Researcher: The binder covers a patch of strands and neighbouring loops on the copper chaperone PCu(A)C from a Rhodocyclaceae bacterium, a surface mixing methionines with arginines.

The target is MIRNLAIVTSLWLAACGVAQAEITVSDAWVRASLPHQRATGAFMKITAGAHGARLVGARSTAAGVTEVHEMKLVDNIARMSRVEGVDVGPGQVLELKPGSYHIMLMELKAPVAVGEAVDLELVFERDGHQQTVPVSAVARPLAGGMGRMPH

The starting minibinder is MIKFKFKNVKLDGFSKEEIKELFENLKELIEYAKKEGEKITPEDVFETASEGKFEIDAVRIDYEKGIIYIFLKDKKGNFAKVELKM

This is the structural model for those sequences.
């Protein structure tokens, strides 16, 4: 049990490879739903590694349909549409937030209660390949202005 | 461009039941927002009413008059406007 130097070197090489390619997701949350509400939004921050990435889709067992959407507000008129994908530049942060890009969960299988975790799988394209990233998003109150867990 | 007239169009892919469900879901949202003293946002409308086989094209909320305007689009590109008093 002695050659710690070689082990450390191997771990460093593996860590360097992972850090270079890593897509990370932070601050993930989902809007809690009303009892008859069949859709809701999920929001998060996505950090691309050195190669960048393109968010091209999402999946969740909580919903029959999961899509990447964009909301635009022009002259007090809001429009929402599905998008084919969203680029995240090398080392850039893409924020999925209300009024902008977000994950839309539709055909919800059950209402989402405050404090529940909803599991998502984000789908990225990078270097001609697809990669998936698991995300756990905790539901926050529907009233978007306070966007926090209930006290 | 969205027209301000009500058009009772034959929206492809929806039924009387879907229209009724749309109204009930929006009524639930309005009642929730009143109870909690919260402001309804366009995101809330899209999320509450995004169901079935029709598409919500646009939402406008006139907070001064307390009216939600929802612009529906069918698969043929026809539009309908729904107005709901908050």
């Amino acid at each position: 049990m002695i050659r710690n130097l070689a082990i450390v070197t191997s771990l460093w090489l593996a860590a360097c490879g992972v850090a270079q390619a890593e897509i990370t997701v932070s601050d993930a949350w989902v809007r809690a739903s009303l009892p008859h509400q069949r859709a809701t939004g999920a929001f998060m921050k996505i950090t691309a590694g050195a190669h960048g990435a393109r968010l091209v889709g999402a999946r969740s067992t909580a919903a029959g349909v999961t899509e990447v959407h964009e909301m635009k507000l022009v002259d007090n008129i809001a429009r929402m549409s599905r998008v084919e994908g969203v680029d995240v530049g090398p080392g850039q942060v893409l924020e999925l937030k209300p009024g902008s890009y977000h994950i839309m969960l539709m055909e919800l299988k059950a209402p989402v209660a405050v404090g529940e975790a909803v599991d998502l799988e984000l789908v990225f394209e990078r270097d001609g390949h697809q990669q998936t990233v698991p995300v756990s998003a905790v539901a926050r109150p529907l009233a978007g202005g306070m966007g926090r867990m209930p006290h | 461009m969205i027209k301000f007239k009500f058009k009772n169009v034959k929206l492809d892919g929806f039924s009387k039941e879907e229209i009724k469900e749309l109204f009930e879901n929006l009524k639930e949202l309005i009642e929730y927002a009143k109870k909690e003293g919260e402001k309804i946002t366009p995101e809330d409308v899209f999320e509450t009413a995004s169901e079935g086989k029709f598409e919500i094209d646009a939402v406008r909320i006139d907070y001064e008059k307390g009216i939600i305007y929802i612009f529906l689009k069918d698969k043929k590109g026809n539009f309908a406007k729904v107005e709901l008093k908050m």

Modeller: All structures and binding effects here are predictions from assessing modelled interfaces, not measurements.

Researcher: Take E to M at position 43 and R to K at position 60 of the binder. E43, in helix 2, touches target M71 and P98 and hydrogen-bonds to G99's backbone; R60, in strand 2, touches target I77. What happens to complex formation?

Modeller: It is predicted to be favoured, so this variant becomes the baseline. M43 nestles against target F43, M71 and H102, while K60 keeps I77. Methionine plausibly suits this largely nonpolar spot better than a charge, though neither replacement is isolated.

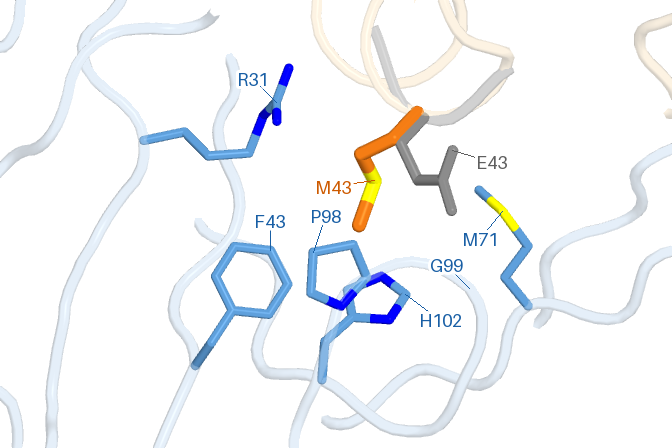
Position 43, E to M, near target F43, M71 and H102, with the old side chain gray, the new orange and the target blue. Each close-up shows one of several predicted models, with close polar atoms joined by dashes; the text goes by what most predictions agree on, which may be fewer bonds.

Researcher: Are Y to F at position 32, E to A at 38 and D to Q at 57 likely to strengthen binding? They respectively touch target L34 and L142, touch A143, and salt-bridge R79.

Modeller: No, the prediction is neutral. F32 adds target A143 and M146, and A38 meets M146, perhaps offsetting the lost salt bridge. The baseline stays.

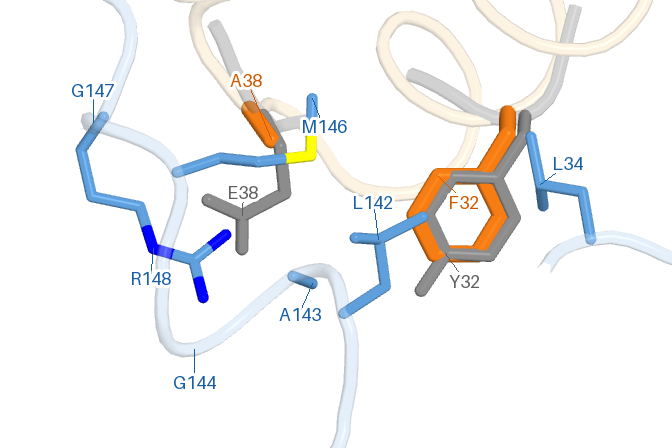
Y to F at 32 and E to A at 38, near target L34, A143 and M146.

Researcher: Will E to R at position 28, E to Y at 38 and E to R at 47 bind worse? E28 contacts target L34 and H36, and E38 target A143. E47, in helix 2, salt-bridges target R31 and hydrogen-bonds to G41's backbone.

Modeller: Yes, worse in the prediction. Y38 hydrogen-bonds to target R31, but R28 loses its bonds to H36, and R47 brings a positive charge beside R31, probably repelling it.

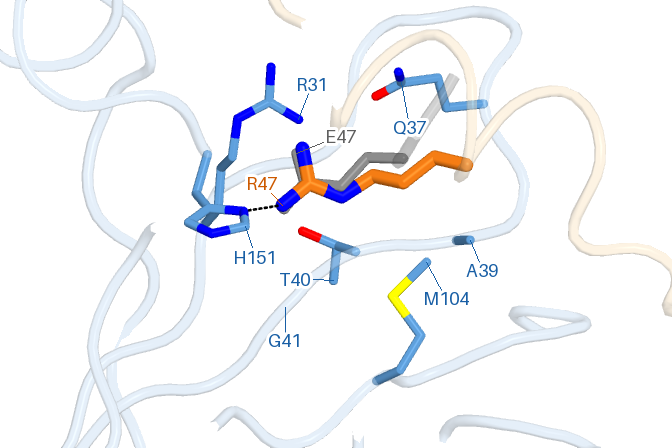
E to R at 47, near target R31, T40 and M104.

Researcher: Is binding better with F to L at position 46, E to S at 51 and A to I at 58? F46 lies across target M71, A78, R79 and M80; E51 touches target R38, and A58 target R79.

Modeller: No, it is computed to be worse. L46 keeps only target M71 and M80, S51 grazes R38, and I58 stays on R79, whose salt bridge to binder D57 disappears. Leucine may cover this patch less well than a ring.

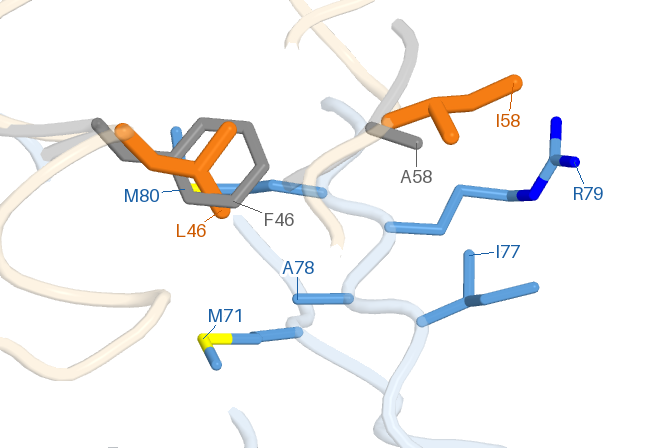
F to L at 46 and A to I at 58, near target M71, R79 and M80.

Researcher: Estimate the effect of L to I at position 29, E to K at 47 and E to Q at 51. The original residues meet target L34, R31 and R38 respectively.

Modeller: It likely impairs modelled binding. I29 adds target Q37 and L142, but Q51 loses contact, and K47 again suggests repulsion from target R31.

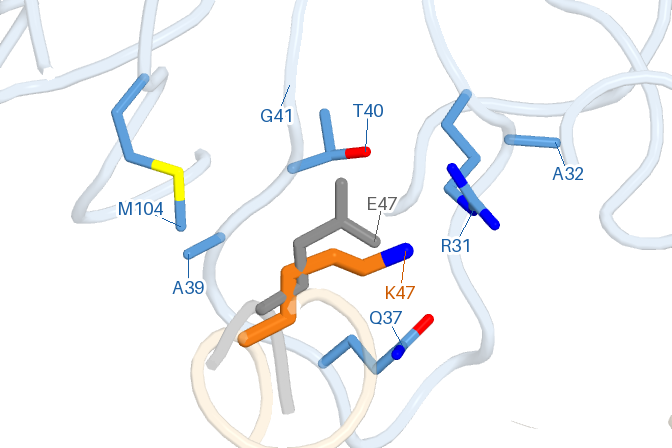
E to K at 47, near target R31, A39 and T40.

Researcher: Do E to A at position 38, S to Y at 50 and K to S at 60 strengthen binding? Loop residues E38 and S50 respectively touch target A143 and skim A39 and M104; K60 touches target I77.

Modeller: Yes, stronger binding is predicted, making this the baseline. Y50 spreads over target R38, A39, M106 and E107, plausibly filling space serine leaves empty. S60 hydrogen-bonds to target N76. A38 meets target M146, and its loop gains backbone bonds to target G147 and M149. The credit cannot be divided.

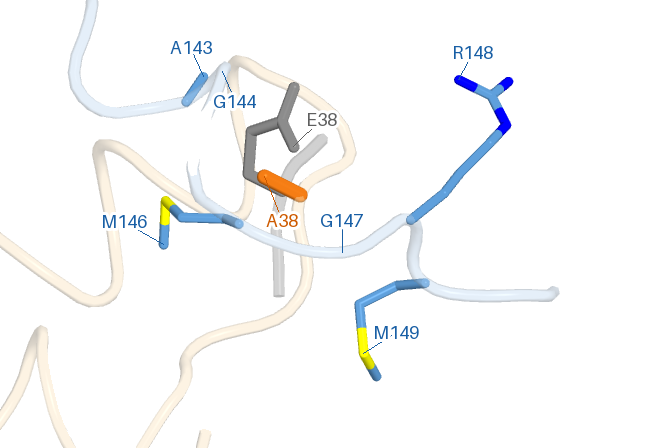
E to A at 38, near target A143 and M146.

Researcher: How does complex formation respond to E to R at position 28, L to T at 29 and A to N at 58? In helix 1, E28 and L29 touch target L34, with E28 hydrogen-bonding to H36; A58 touches target R79.

Modeller: It is predicted to be disfavoured. R28 and T29 meet target H36 but both leave L34, while N58 keeps R79. Uncovering that leucine may be the cost.

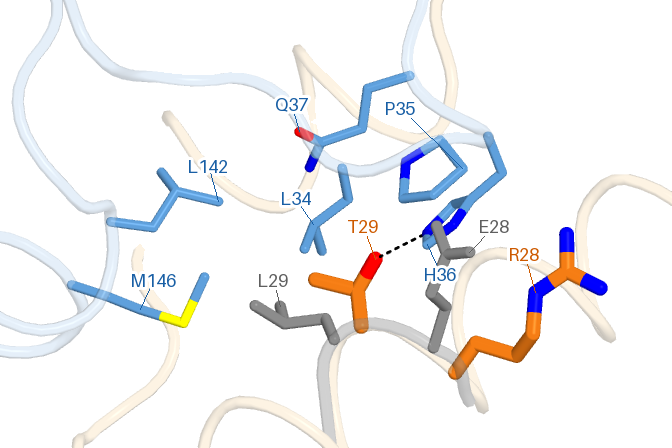
E to R at 28 and L to T at 29, near target L34 and H36.

Researcher: Are E to V at position 28, A to S at 58 and V to F at 59 likely to help? E28 contacts target L34 and H36, A58 touches target R79, and V59 pairs backbones with target A78.

Modeller: No, predicted binding is far weaker. V28 hardly reaches its partners, yet S58 and F59 keep theirs. Phenylalanine might crowd the strand pairing, but the contacts don't explain so large a drop.

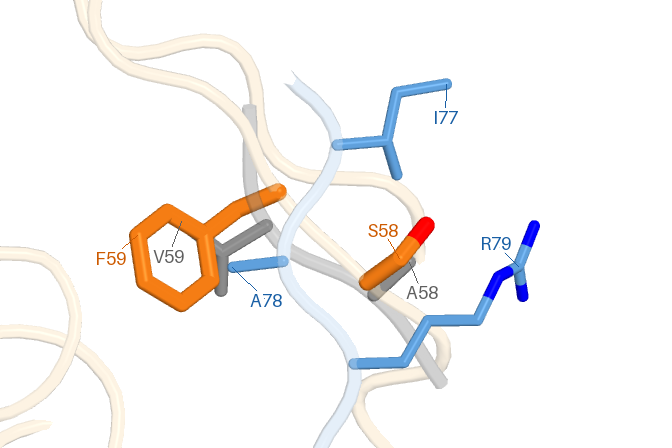
V to F at 59 and A to S at 58, near target A78 and R79.

Researcher: Will A to S at position 33, T to A at 41 and D to A at 44 bind worse? A33 and T41 graze target M146; D44 touches it and salt-bridges target R31.

Modeller: No, about equally in the model, so the baseline stands. S33 and A41 remain marginal and A44 loses contact, suggesting this salt bridge is dispensable.

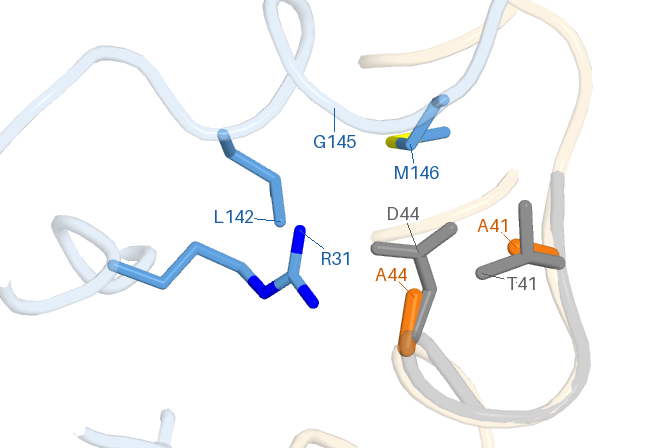
D to A at 44 and T to A at 41, near target R31 and M146.

Researcher: Is binding better with E to I at position 47 and A to G at 49? E47 bonds to target R31 and G41; A49, also in helix 2, makes no lasting contact.

Modeller: No, the prediction is far worse, without a reliable binding arrangement. Isoleucine cannot form those bonds and glycine may loosen the helix; this variant cannot separate the two.

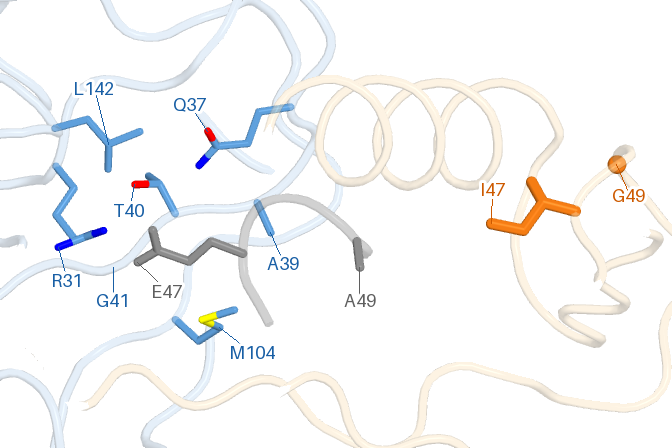
E to I at 47 and A to G at 49, overlaid on the baseline pose near target R31 and G41.

Researcher: Estimate the effect of P to A at position 42, F to R at 46 and I to V at 61. P42 touches target A78, F46 covers the target's M71 patch, and I61's backbone bonds to target N76.

Modeller: It likely impairs modelled binding severely. The binder shifts, R46 retains only target M80, and A42 and V61 make glancing contact. Arginine probably suits the methionine patch poorly.

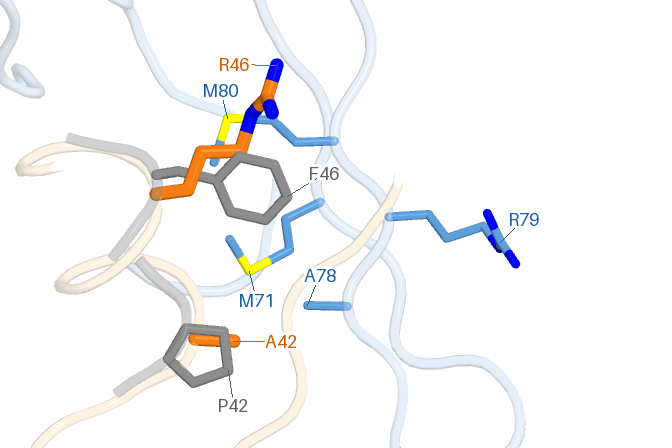
F to R at 46 and P to A at 42, near target M71, A78 and M80.

Researcher: Do P to G at position 42, F to S at 46 and D to E at 57 strengthen binding? P42 and F46 share target A78, which D57 only brushes, along with R79.

Modeller: No, predicted binding weakens greatly, and no dependable pose emerges. Serine presumably leaves the methionines uncovered, and glycine may destabilise helix 2.

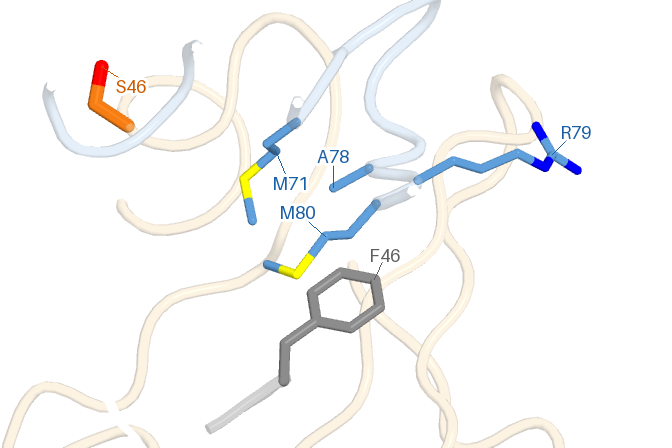
F to S at 46, overlaid on the baseline pose near target M71 and M80.

Researcher: Predict complex formation with M to L at position 43 and E to I at 47. M43 touches target F43, M71, M80 and H102; E47 salt-bridges target R31.

Modeller: It is predicted to be essentially unaffected, so the baseline remains. The binder shifts, with L43 in much the same pocket and I47 against target R31, Q37, A39 and T40. Nonpolar contact may substitute for the salt bridge, casting suspicion on the earlier glycine at 49.

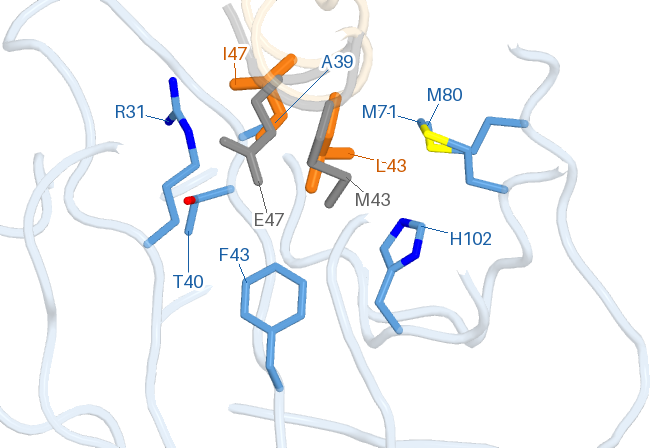
E to I at 47 and M to L at 43, near target R31, F43 and M71.

Researcher: Are E to S at position 47 and I to R at 61 likely to strengthen binding? E47 bonds to target R31 and G41, and I61's backbone to target N76.

Modeller: No, the model makes it much weaker. The binder moves, and S47 only skims its neighbours, perhaps offering neither glutamate's charge nor isoleucine's bulk. R61 keeps the backbone bond but could also contribute.

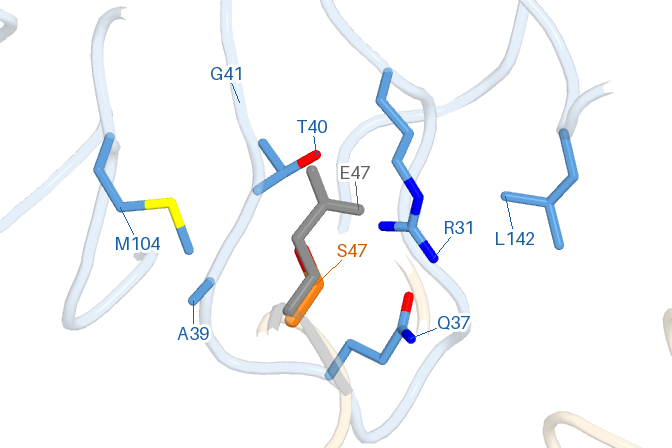
E to S at 47, near target R31, A39 and T40.

Researcher: Will E to R at position 47, Y to S at 50 and S to N at 60 bind worse? E47 pairs with target R31, Y50 covers target R38 and M106, and S60 bonds to target N76.

Modeller: Yes, far worse by prediction. In a shifted pose, R47 touches only target A39, S50 loses contact and N60 moves to target R79. Several supports probably fail together.

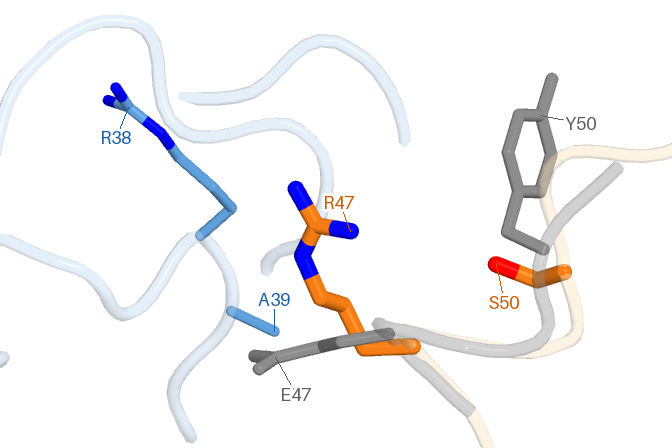
E to R at 47 and Y to S at 50, with the old binder overlaid on the new pose near target R38 and A39.

Researcher: Is binding better with E to R at position 36, F to R at 46 and V to I at 59? E36 touches target A143, F46 covers target M71 and M80, and V59 pairs with target A78.

Modeller: No, it is computed to be far worse, with no trustworthy placement. Losing the ring at 46 is again a suspect, though never tested alone.

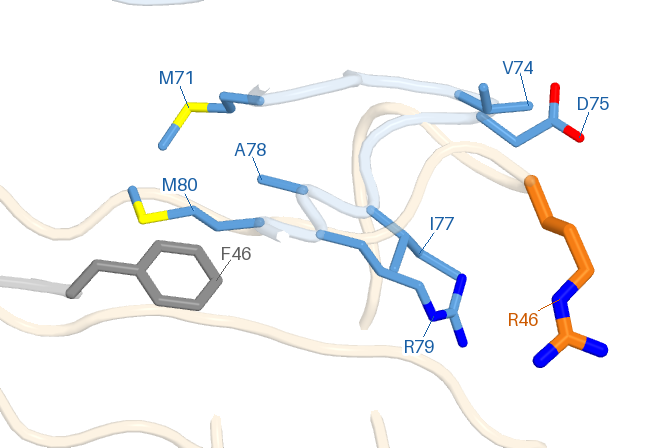
F to R at 46, overlaid on the baseline pose near target M71, R79 and M80.

Researcher: Estimate the effect of Y to W at position 50 and Y to A at 63. Y50 touches target R38, A39, M106 and E107; Y63 has no regular partner.

Modeller: It likely maintains modelled binding, leaving the baseline in place. W50 covers the same residues and A63 stays clear, so either ring seems adequate at 50.

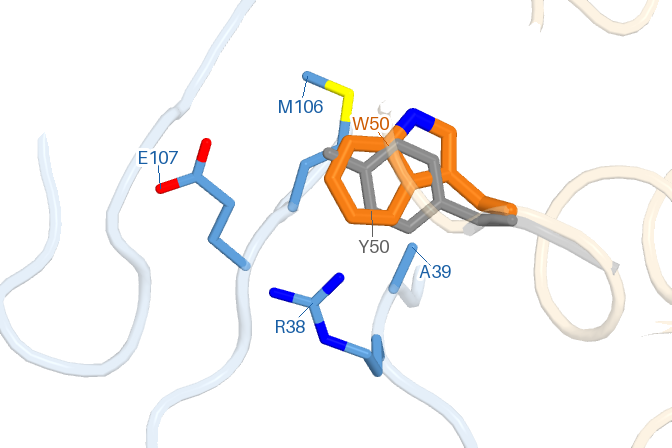
Y to W at 50, near target R38, A39, M106 and E107.

Researcher: Do Y to N at position 32, E to L at 36 and D to E at 57 strengthen binding? Y32 spans target L34, L142, A143 and M146; E36 touches target A143, and D57 grazes target R79.

Modeller: No, predicted binding matches the baseline, which stays. N32 keeps only target L34, but L36 reaches L142 and E57 salt-bridges R79, possibly compensating.

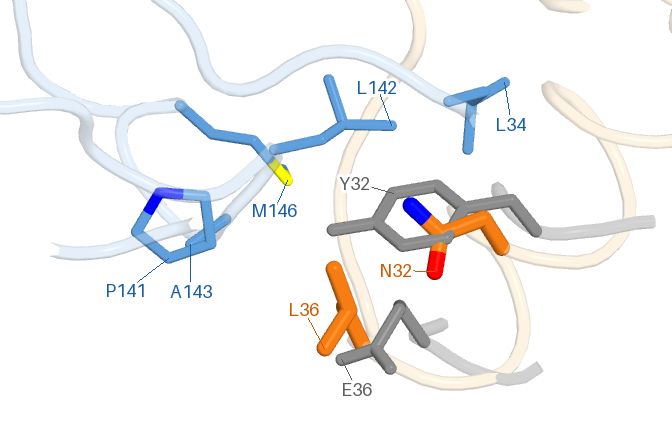
Y to N at 32 and E to L at 36, near target L34 and L142.

Researcher: Predict complex formation with I to V at position 40 and E to I at 47. I40 touches target M146, and E47 salt-bridges target R31.

Modeller: It is predicted to be about unchanged. V40 loses contact, while I47 again lies against target R31, Q37, A39 and T40 in a shifted pose, suggesting isoleucine is tolerated.

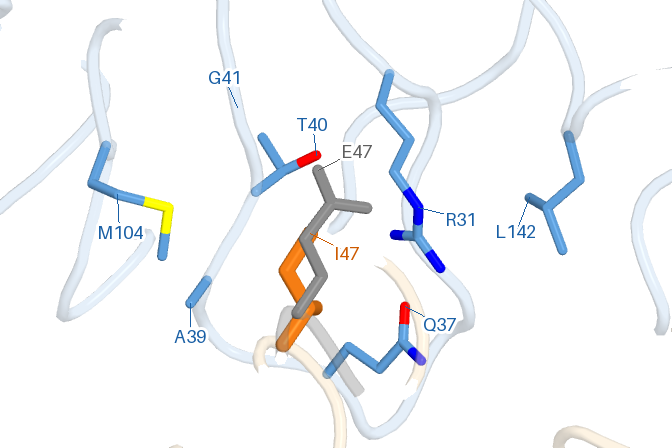
E to I at 47, near target R31, Q37, A39 and T40.

Researcher: Which design is best overall, and what does this target want?

Modeller: The baseline carrying A38, M43, Y50 and S60, with a confidently modelled interface and better predicted binding than the start: MIKFKFKNVKLDGFSKEEIKELFENLKELIEYAKKEGAKITPMDVFETAYEGKFEIDAVSIDYEKGIIYIFLKDKKGNFAKVELKM

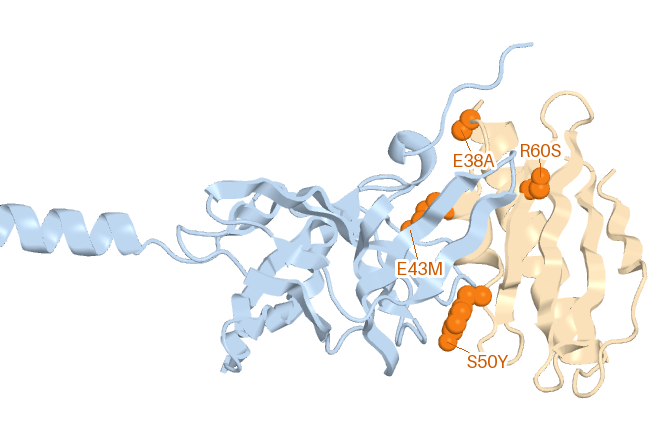
The final complex, with the target pale blue, the binder pale orange and changed side chains as orange spheres.

The predictions favour an interface centred on binder helix 2, although grouped replacements make individual assignments inferences. They favour phenylalanine at 46 over target M71 and M80, methionine or leucine at 43 against target F43, and tyrosine or tryptophan at 50 beside target R38 and M106. Position 47, facing target R31, suits glutamate and tolerates isoleucine.

Around that centre, they favour keeping binder E28 and L29 on target L34, V59 paired with target A78, and S60 bonded to target N76. The salt bridges from binder 44 and 57 look optional. Avoid positive charge or serine at 47 and smaller or charged residues at 46, and be wary of glycine in helix 2.